# An antibody Fv against the sheet edge of a Bacillales dihydroorotate dehydrogenase

The surface this antibody covers is the edge of a β-sheet, with a hydrophobic patch beside it and a rim of charged loops. It belongs to a dihydroorotate dehydrogenase from Bacillales, and the sequence may be just one domain. All structures and binding outcomes here are computed predictions, not experimental findings.

Target: MPSLLVVGADHLGNMPEQLANIGFDDVMHLSGRKSQSVRKGIPEKIDAVLVLTDYINHNLTKVIKQQAKDQELPIYYAKRSWCSVQKALCSCEHVCKFMEN

Starting Fv: VH: EVQLVESGGGLVQPGGSLRLSCAASGFKFSSYNMNWVRQAPGKGLEWVGEIRSKLDSYTTHYAESVKGRFTISRDDSKNSLYLQMNSLKTEDTAVYYCARLGEHVGGYKYVNQPQVPWGQGTTVTVSS VL: DIVMTQTPLSLSVTPGQPASISCKSSQSLLDSLGYNALNWVLQKPGQSPQRLIYEASNRASGVPDRFSGSGSGTDFTLKISRVEAEDVGVYYCMQYRSGYTFGQGTKLEIK

Backbone model:
Amino acid sequence: MPSLLVVGADHLGNMPEQLANIGFDDVMHLSGRKSQSVRKGIPEKIDAVLVLTDYINHNLTKVIKQQAKDQELPIYYAKRSWCSVQKALCSCEHVCKFMEN
Amino acid sequence: EVQLVESGGGLVQPGGSLRLSCAASGFKFSSYNMNWVRQAPGKGLEWVGEIRSKLDSYTTHYAESVKGRFTISRDDSKNSLYLQMNSLKTEDTAVYYCARLGEHVGGYKYVNQPQVPWGQGTTVTVSS
Amino acid sequence: DIVMTQTPLSLSVTPGQPASISCKSSQSLLDSLGYNALNWVLQKPGQSPQRLIYEASNRASGVPDRFSGSGSGTDFTLKISRVEAEDVGVYYCMQYRSGYTFGQGTKLEIK
């Protein structure tokens, strides 16, 4: 069961439920404006990062991208729509299998 | 499946020592803060202490009732949590559980959190 | 230390009827991010405890929707909309704002 970090937006709406329905039972969120949390790095439990590009501070995007690279984490980008998120996370069977692990 | 299995309980005289172990499986143990919780016979749950994950530098915190006498440690390579109990008192008699107690990690918020079972517990009896 | 006070300490409920358990903390459980650091835990007879509610109002995976949590700051409530036989046990609130503290527990029985 892969652990997902969603970065961006202040409120995820129904996204946590939608993510659970496709197998993401372990999801953490970092608001698109929370800079203090970024200093600690991405939690080690996280297997993949999803950035919501239309609701994120530009500087936070840069920091998260670098932290994901440093920790060798896959990073995905999507708009805050479910169609965009689903496409980003499951663009092919190999990616979905990786995320399922 | 997530599993936590406590062991090492037994009968000990007051003033003695005992070391409890907790074997973890089915999750990325090194990423989680871990806790010991105890329950005296016929009583409620009492938090004993916490050891934090590598992200928080493995810091430890203890209930006042055990501070200075108990030491929590972990070995992430063995997926194991430990409780060293020294200078045991009769009031330490309890079932001891290891558990993941929910919390925010490094300022991140859980928005989906799976059910995480506690262990079955291991019994410590401190009597003369 | 944060003190957690539960009421009632014992509750006897006819099957199918609602139940409500109150939990009050001596200090606010709102963290710096605006989240309430409060969980509800159930210990069924002869079993280890299990998580029901996290962050005051979110159901843990697999918990039936007849369980709901509400409240903020210092006052919290767990509600069961229709009590079933499998709901018997002792319910604890637990704070994790500063250290960890359990309430005294509320024993729920079917009458």

Numbering runs sequentially along each chain. Binder residues are marked heavy or light, and all others are the target's.

At the start, CDR-H3 lies along the edge strand, with heavy Lys109, Val111 and Asn112 pairing their backbones with target His29 and Val27. Heavy Tyr108 covers the hydrophobic patch, while CDR-H1 and CDR-H2 meet the stretch from target Lys40 to Asp47. Each step edits the best design so far, which I call the parent sequence.

## The hydrophobic patch and its neighboring helix

Step 1 combines heavy Lys54→Phe, heavy Tyr108→Leu and light Leu33→Val. The tyrosine rests against target Leu5, Met28, Leu30 and Pro43 and hydrogen-bonds to the Gly41 backbone. The lysine only grazes target Glu44, as the leucine does Lys34.

The prediction flags a possible large loss of affinity, and the variant cannot be placed reliably. I suspect the missing tyrosine, since leucine has neither its reach nor its hydroxyl, but the edits are not separated.

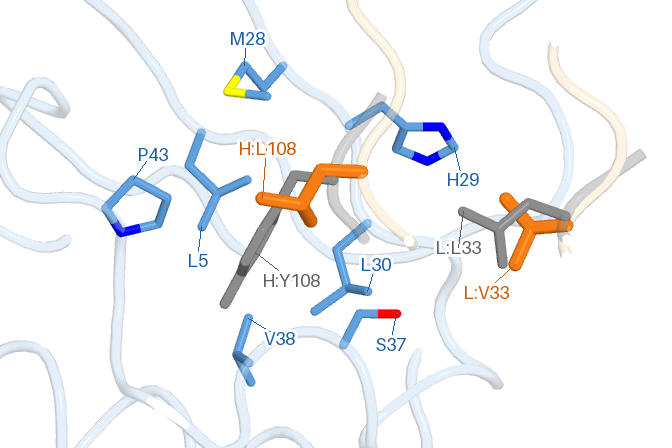
Heavy Tyr108→Leu and light Leu33→Val with target Leu5, Met28, Leu30 and Pro43, showing old side chains in gray, new ones in orange and target residues in blue. Here and below, any dashes link polar atoms that lie close in one sampled model; a bond that most other predictions lack is treated as absent in the text.

Step 2 makes heavy Gly106→Asp and Gly107→Tyr in CDR-H3. Both glycines brush target Ser37, and the first also brushes Lys40.

This variant is predicted to show weaker binding than the parent sequence. It yields no dependable structure, so I can only suggest that one or both new side chains fit poorly against the helix.

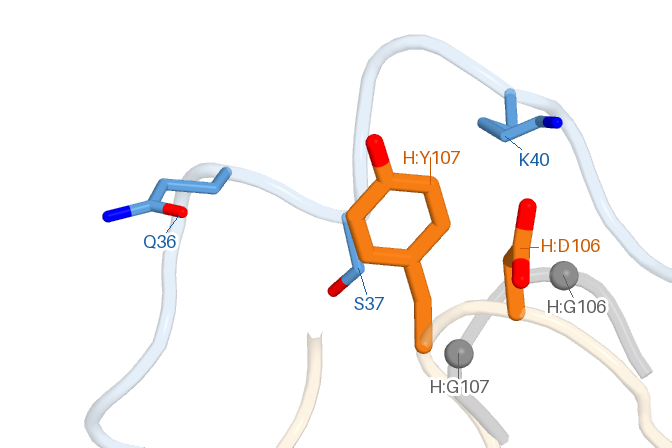
Heavy Gly106→Asp and Gly107→Tyr with target Gln36, Ser37 and Lys40.

## The edge strand and its flanking loops

Step 3 pairs heavy Tyr108→Arg, on the hydrophobic patch, with heavy Asn112→Ile. Besides its strand pairing, the asparagine hydrogen-bonds to the backbones of target Pro16 and Phe24 and touches Pro16, Asp25 and Val27.

Assessed against the parent sequence, predicted binding is judged far worse, with no clear binding mode. Putting a charge on a greasy surface could be responsible, as could removing the asparagine's amide.

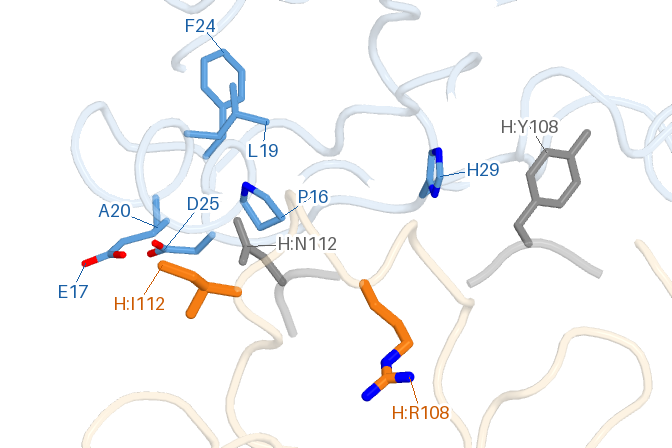
Heavy Tyr108→Arg and Asn112→Ile, overlaid on the earlier pose, with target Pro16, Phe24, Asp25 and His29.

Step 4 is heavy Pro114→Tyr alone. This proline, late in CDR-H3, leans on target Asp26.

Per the model, binding moves sharply downward, and the new contacts are uncertain. Proline restricts the backbone, so its value may lie more in shaping the loop than in the contact itself.

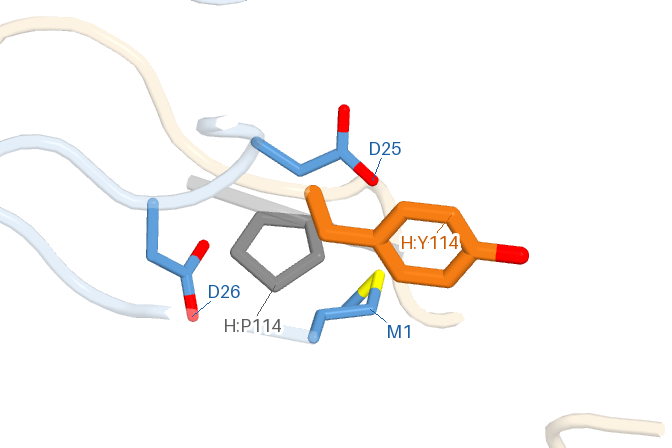
Heavy Pro114→Tyr with target Met1, Asp25 and Asp26.

Step 5 brings heavy Lys28→Ser, Lys109→Tyr and Tyr110→Glu. Heavy Lys28, in CDR-H1, forms a salt bridge with target Asp47, bonds to the Glu44 backbone and touches Lys45. Heavy Lys109 pairs with target His29, while heavy Tyr110 covers Met28 and hydrogen-bonds to Lys45.

After these edits, the binder is predicted to hold the target far more loosely, and no trustworthy pose emerges. Replacing the ring over target Met28 with a carboxylate is one plausible cause.

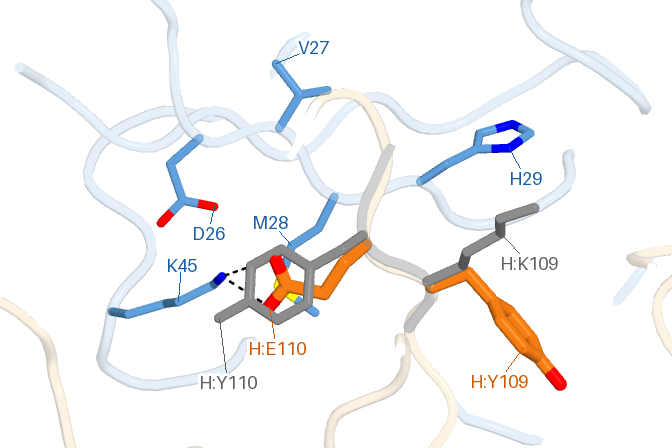
Heavy Tyr110→Glu and Lys109→Tyr with target Met28, His29 and Lys45.

Step 6 tries heavy Ser31→Lys, Lys54→Ser and Pro114→Asn. Heavy Ser31 lies against target Lys45 and bonds to its backbone, heavy Lys54 skims Glu44, and the proline meets Asp26.

What this does to modelled binding is reduce it greatly, leaving the placement unresolved. Losing the proline may be enough, as step 4 suggests, and a new lysine beside target Lys45 could add repulsion.

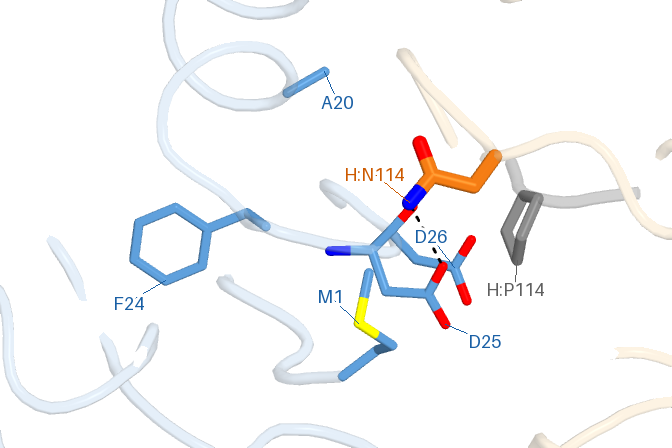
Heavy Pro114→Asn with target Phe24, Asp25 and Asp26.

Step 7, still working from the starting design, makes heavy Lys28→Thr, heavy Tyr110→Phe and light Tyr35→Phe. The lysine engages target Glu44, Lys45 and Asp47, and heavy Tyr110 engages Met28 and Lys45. Light Tyr35, in CDR-L1, has no lasting contact.

The prediction flags a possible large gain in affinity, and all three edits enter the parent sequence. Heavy Thr28 still touches target Lys45 and heavy Phe110 still covers Met28, though both positions lose their polar bonds. Light Phe35 now sits against target Asp10 and His11. Elsewhere, heavy Ser30 bonds to Glu44 and the light Leu33 backbone bonds to His11, while heavy Val111 slips off His29. Closer engagement of the light chain may explain the gain, but no single edit can claim it.

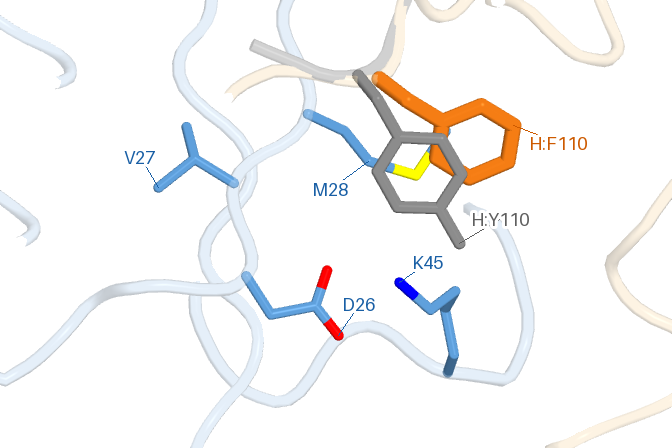
Heavy Tyr110→Phe with target Asp26, Val27, Met28 and Lys45.

Step 8 is heavy Lys109→Arg, at a residue that holds target His29 only backbone to backbone.

The variant is expected to show stronger binding than the parent sequence, and the edit is kept. Arginine preserves the pairing and adds a side-chain hydrogen bond to His29, probably because its guanidinium offers longer reach and more donor geometries.

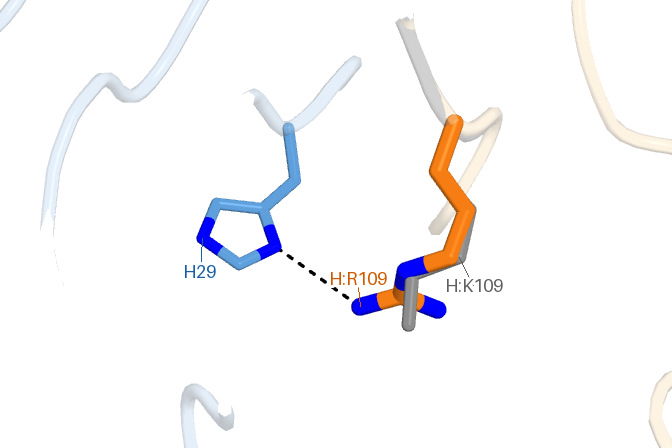
Heavy Lys109→Arg with target His29.

Step 9 makes heavy Val105→Leu, where the valine rests on target Met28.

Compared with the parent sequence, computed binding is judged far worse. The leucine contacts target Pro43 instead of Met28. Hydrophobicity alone seems insufficient here, and the compact, β-branched valine may better support the loop.

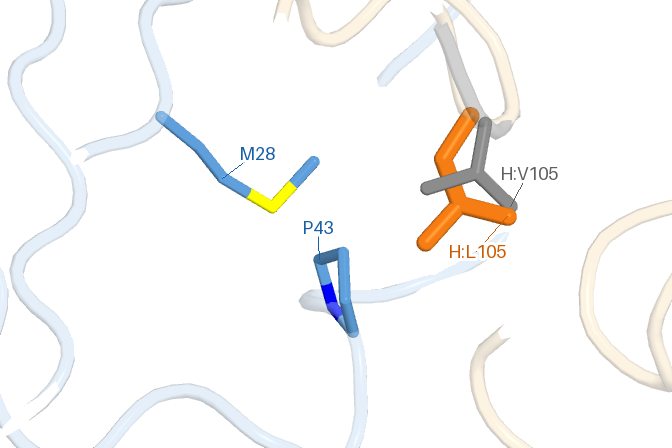
Heavy Val105→Leu with target Met28 and Pro43.

Step 10 combines heavy Arg109→Glu with light Leu33→Glu. The arginine bonds to target His29, while the leucine touches Asp10 and Ser31 and bonds through its backbone to His11.

Modelled binding moves steeply downward, without a settled pose. Glutamate cannot donate a hydrogen bond as arginine does, and on the light chain it may be repelled by target Asp10.

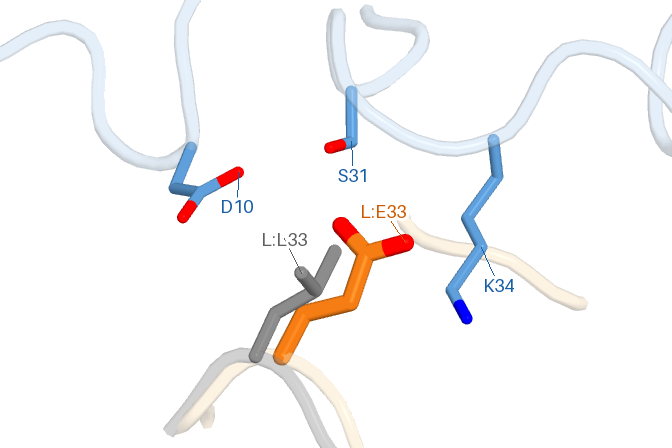
Light Leu33→Glu, overlaid on the earlier pose, with target Asp10, Ser31 and Lys34.

Step 11 is heavy Tyr32→Phe in CDR-H1. The tyrosine lies along target Lys45 and hydrogen-bonds to it.

After the edit, the binder is predicted to hold on about as tightly as the parent sequence, which stays unchanged. The ring still meets Lys45, although heavy Pro114 leaves Asp26. The hydroxyl apparently adds little, perhaps because water serves the target lysine equally well.

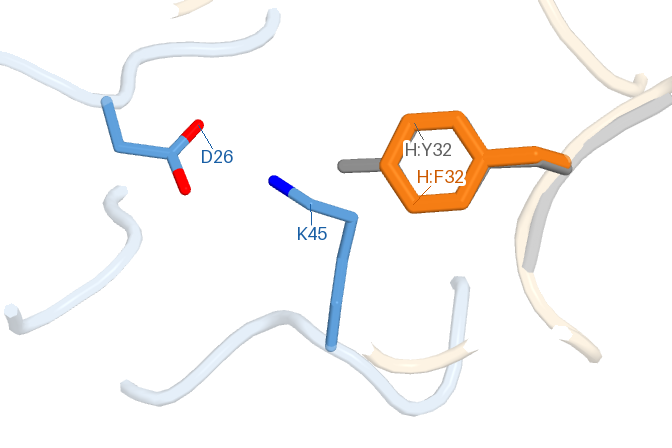
Heavy Tyr32→Phe with target Asp26 and Lys45.

Step 12 pairs heavy Val111→Tyr with light Phe35→Gln. The valine nestles among target Pro16, Val27 and His29 and pairs with the Val27 backbone. The phenylalanine lies on His11.

The predicted effect on binding is a large reduction. The tyrosine keeps the valine's contacts and reaches target Leu12, but the glutamine hardly meets His11. Heavy Asn112 and Pro114 also lose their packing against target Val27 and Asp26. The larger ring may lift CDR-H3, or the missing light-chain ring may matter more.

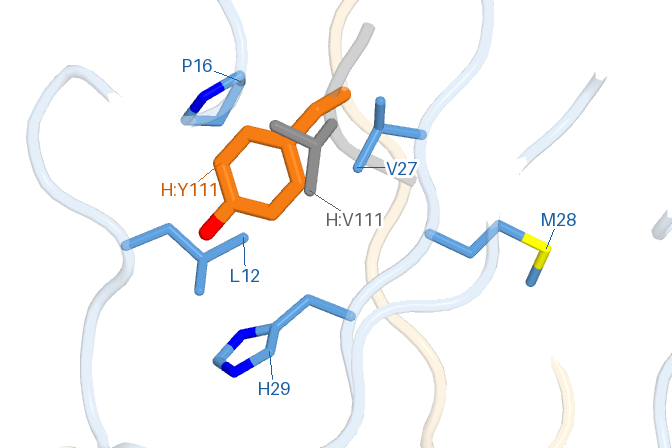
Heavy Val111→Tyr with target Leu12, Pro16, Val27 and His29.

Step 13 is heavy Arg109→Asn alone, replacing a residue that bonds to target His29 through both backbone and side chain.

The model flags a possible large affinity loss and finds no convincing pose. Asparagine could in principle keep the backbone pairing, so the length or positive charge shared by lysine and arginine probably matters.

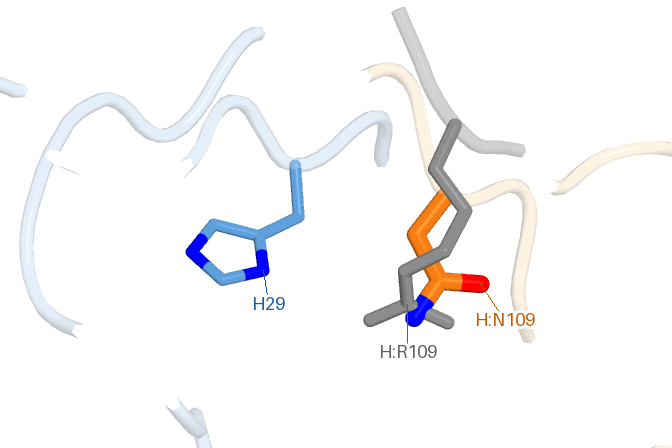
Heavy Arg109→Asn with target His29.

## Around the rim of the site

Step 14 makes heavy Leu55→Thr and Gly106→Ala. The leucine, in CDR-H2, spans target Lys40, Gly41 and Pro43, and the glycine lightly touches Ser37 and Lys40.

This variant is predicted to show much weaker binding than the parent sequence. The threonine reaches only Lys40, while the alanine backbone gains a hydrogen bond to Ser37. Lost packing may outweigh that bond, or the added methyl may strain the loop.

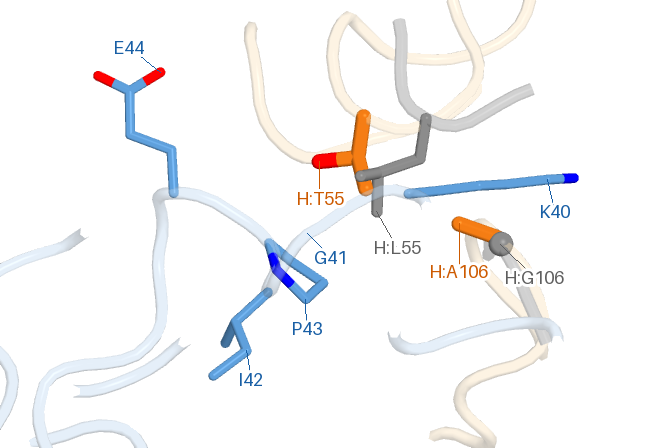
Heavy Leu55→Thr and Gly106→Ala with target Lys40, Gly41 and Pro43.

Step 15 is heavy Gly107→Arg, where the glycine now just grazes target Leu30.

Set against the parent sequence, its predicted binding is judged far worse. The arginine finds no stable partner and the pose shifts, with heavy Tyr32 losing its packing on target Lys45 and heavy Leu55 leaving Pro43. A long cation probably suits this lysine-rich stretch of the target poorly.

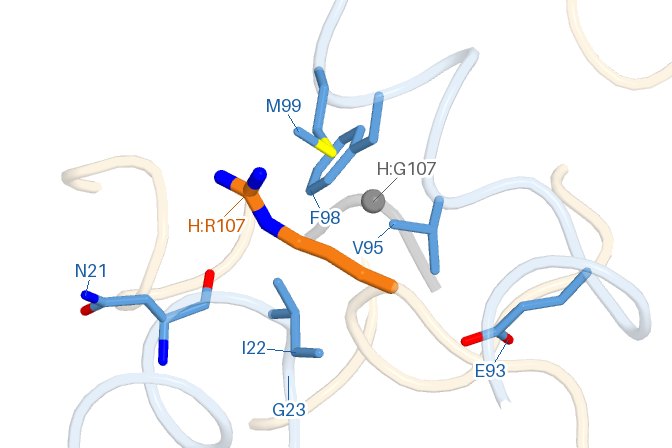
Heavy Gly107→Arg, with the earlier binder overlaid on the variant's pose, and target Asn21, Ile22, Glu93 and Phe98.

Step 16 combines heavy Val111→Leu with light Phe35→Gly. The valine contacts target Pro16, Val27 and His29, and the ring contacts His11.

Per the model, binding moves far downward. The new leucine retains the valine's contacts, but the glycine makes none that persist, and light Leu33 loses its hold on target His11 and Ser31. As in step 12, removing the ring is a likely cause, although both steps also change heavy Val111.

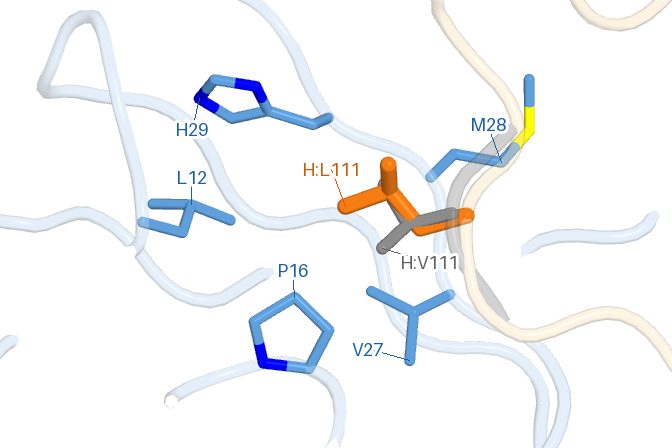
Heavy Val111→Leu with target Pro16, Val27 and His29.

Step 17 makes heavy Ser31→Asp and Gly107→Asp. The serine touches target Lys45 and bonds to the Glu44 and Lys45 backbones, while the glycine scarcely reaches Leu30.

After these edits, the binder is predicted to hold the target more tightly than the parent sequence does, and both are kept. Heavy Asp31 retains the backbone bonds and lies against target Pro43 and Glu44, despite the latter's like charge. Heavy Asp107 contacts target Lys34 and hydrogen-bonds with both the backbone and side chain of Ser37. Heavy Pro114 loses its Asp26 contact. A short acid beside a basic stretch is an appealing explanation, but neither edit is tested alone.

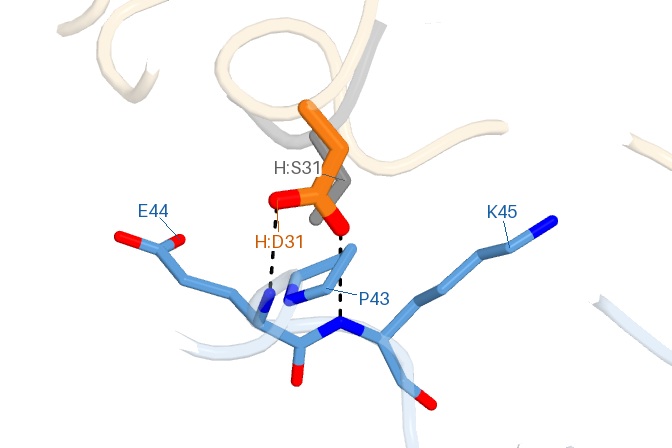
Heavy Ser31→Asp with target Pro43, Glu44 and Lys45.

## The whole interface

The best design comes from step 17 and is predicted to bind far better than the start. It carries heavy Lys28→Thr, Ser31→Asp, Gly107→Asp, Lys109→Arg and Tyr110→Phe, plus light Tyr35→Phe.

Final Fv: VH: EVQLVESGGGLVQPGGSLRLSCAASGFTFSDYNMNWVRQAPGKGLEWVGEIRSKLDSYTTHYAESVKGRFTISRDDSKNSLYLQMNSLKTEDTAVYYCARLGEHVGDYRFVNQPQVPWGQGTTVTVSS VL: DIVMTQTPLSLSVTPGQPASISCKSSQSLLDSLGFNALNWVLQKPGQSPQRLIYEASNRASGVPDRFSGSGSGTDFTLKISRVEAEDVGVYYCMQYRSGYTFGQGTKLEIK

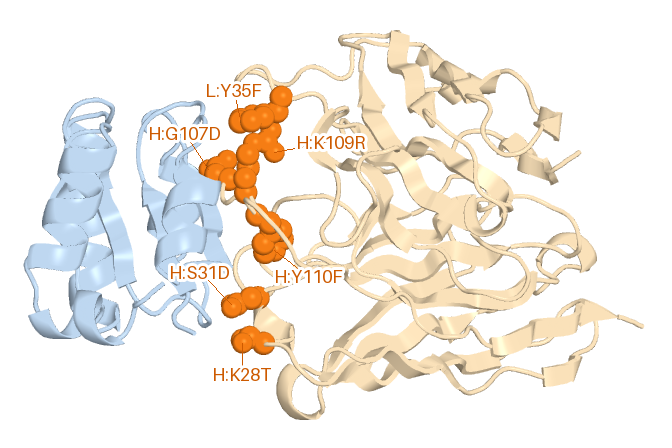
The final complex, with the target pale blue, the binder pale orange and side chains that differ from the start as orange spheres.

The predictions favor a CDR-H3 that pairs with the target's edge strand through heavy positions 109 and 111, with a long cation, preferably arginine, at the first and valine retained at the second. Aromatic rings at heavy 108 and 110 cover the patch around target Met28. Heavy Val105 and Pro114 are worth keeping, perhaps for loop shape, since neither makes a steady contact in the final model.

At the rim, the favored design puts hydrophobic side chains at light 33 and 35 by target Asp10 and His11, and leucine at heavy 55 by Pro43. Aspartates at heavy 31 and 107 supply hydrogen bonds, while heavy 32 accepts either tyrosine or phenylalanine. Many of these preferences rest on combined edits. The clearest things to avoid, each predicted to be very costly by itself, are leucine at heavy 105, arginine at heavy 107, asparagine at heavy 109 and tyrosine at heavy 114.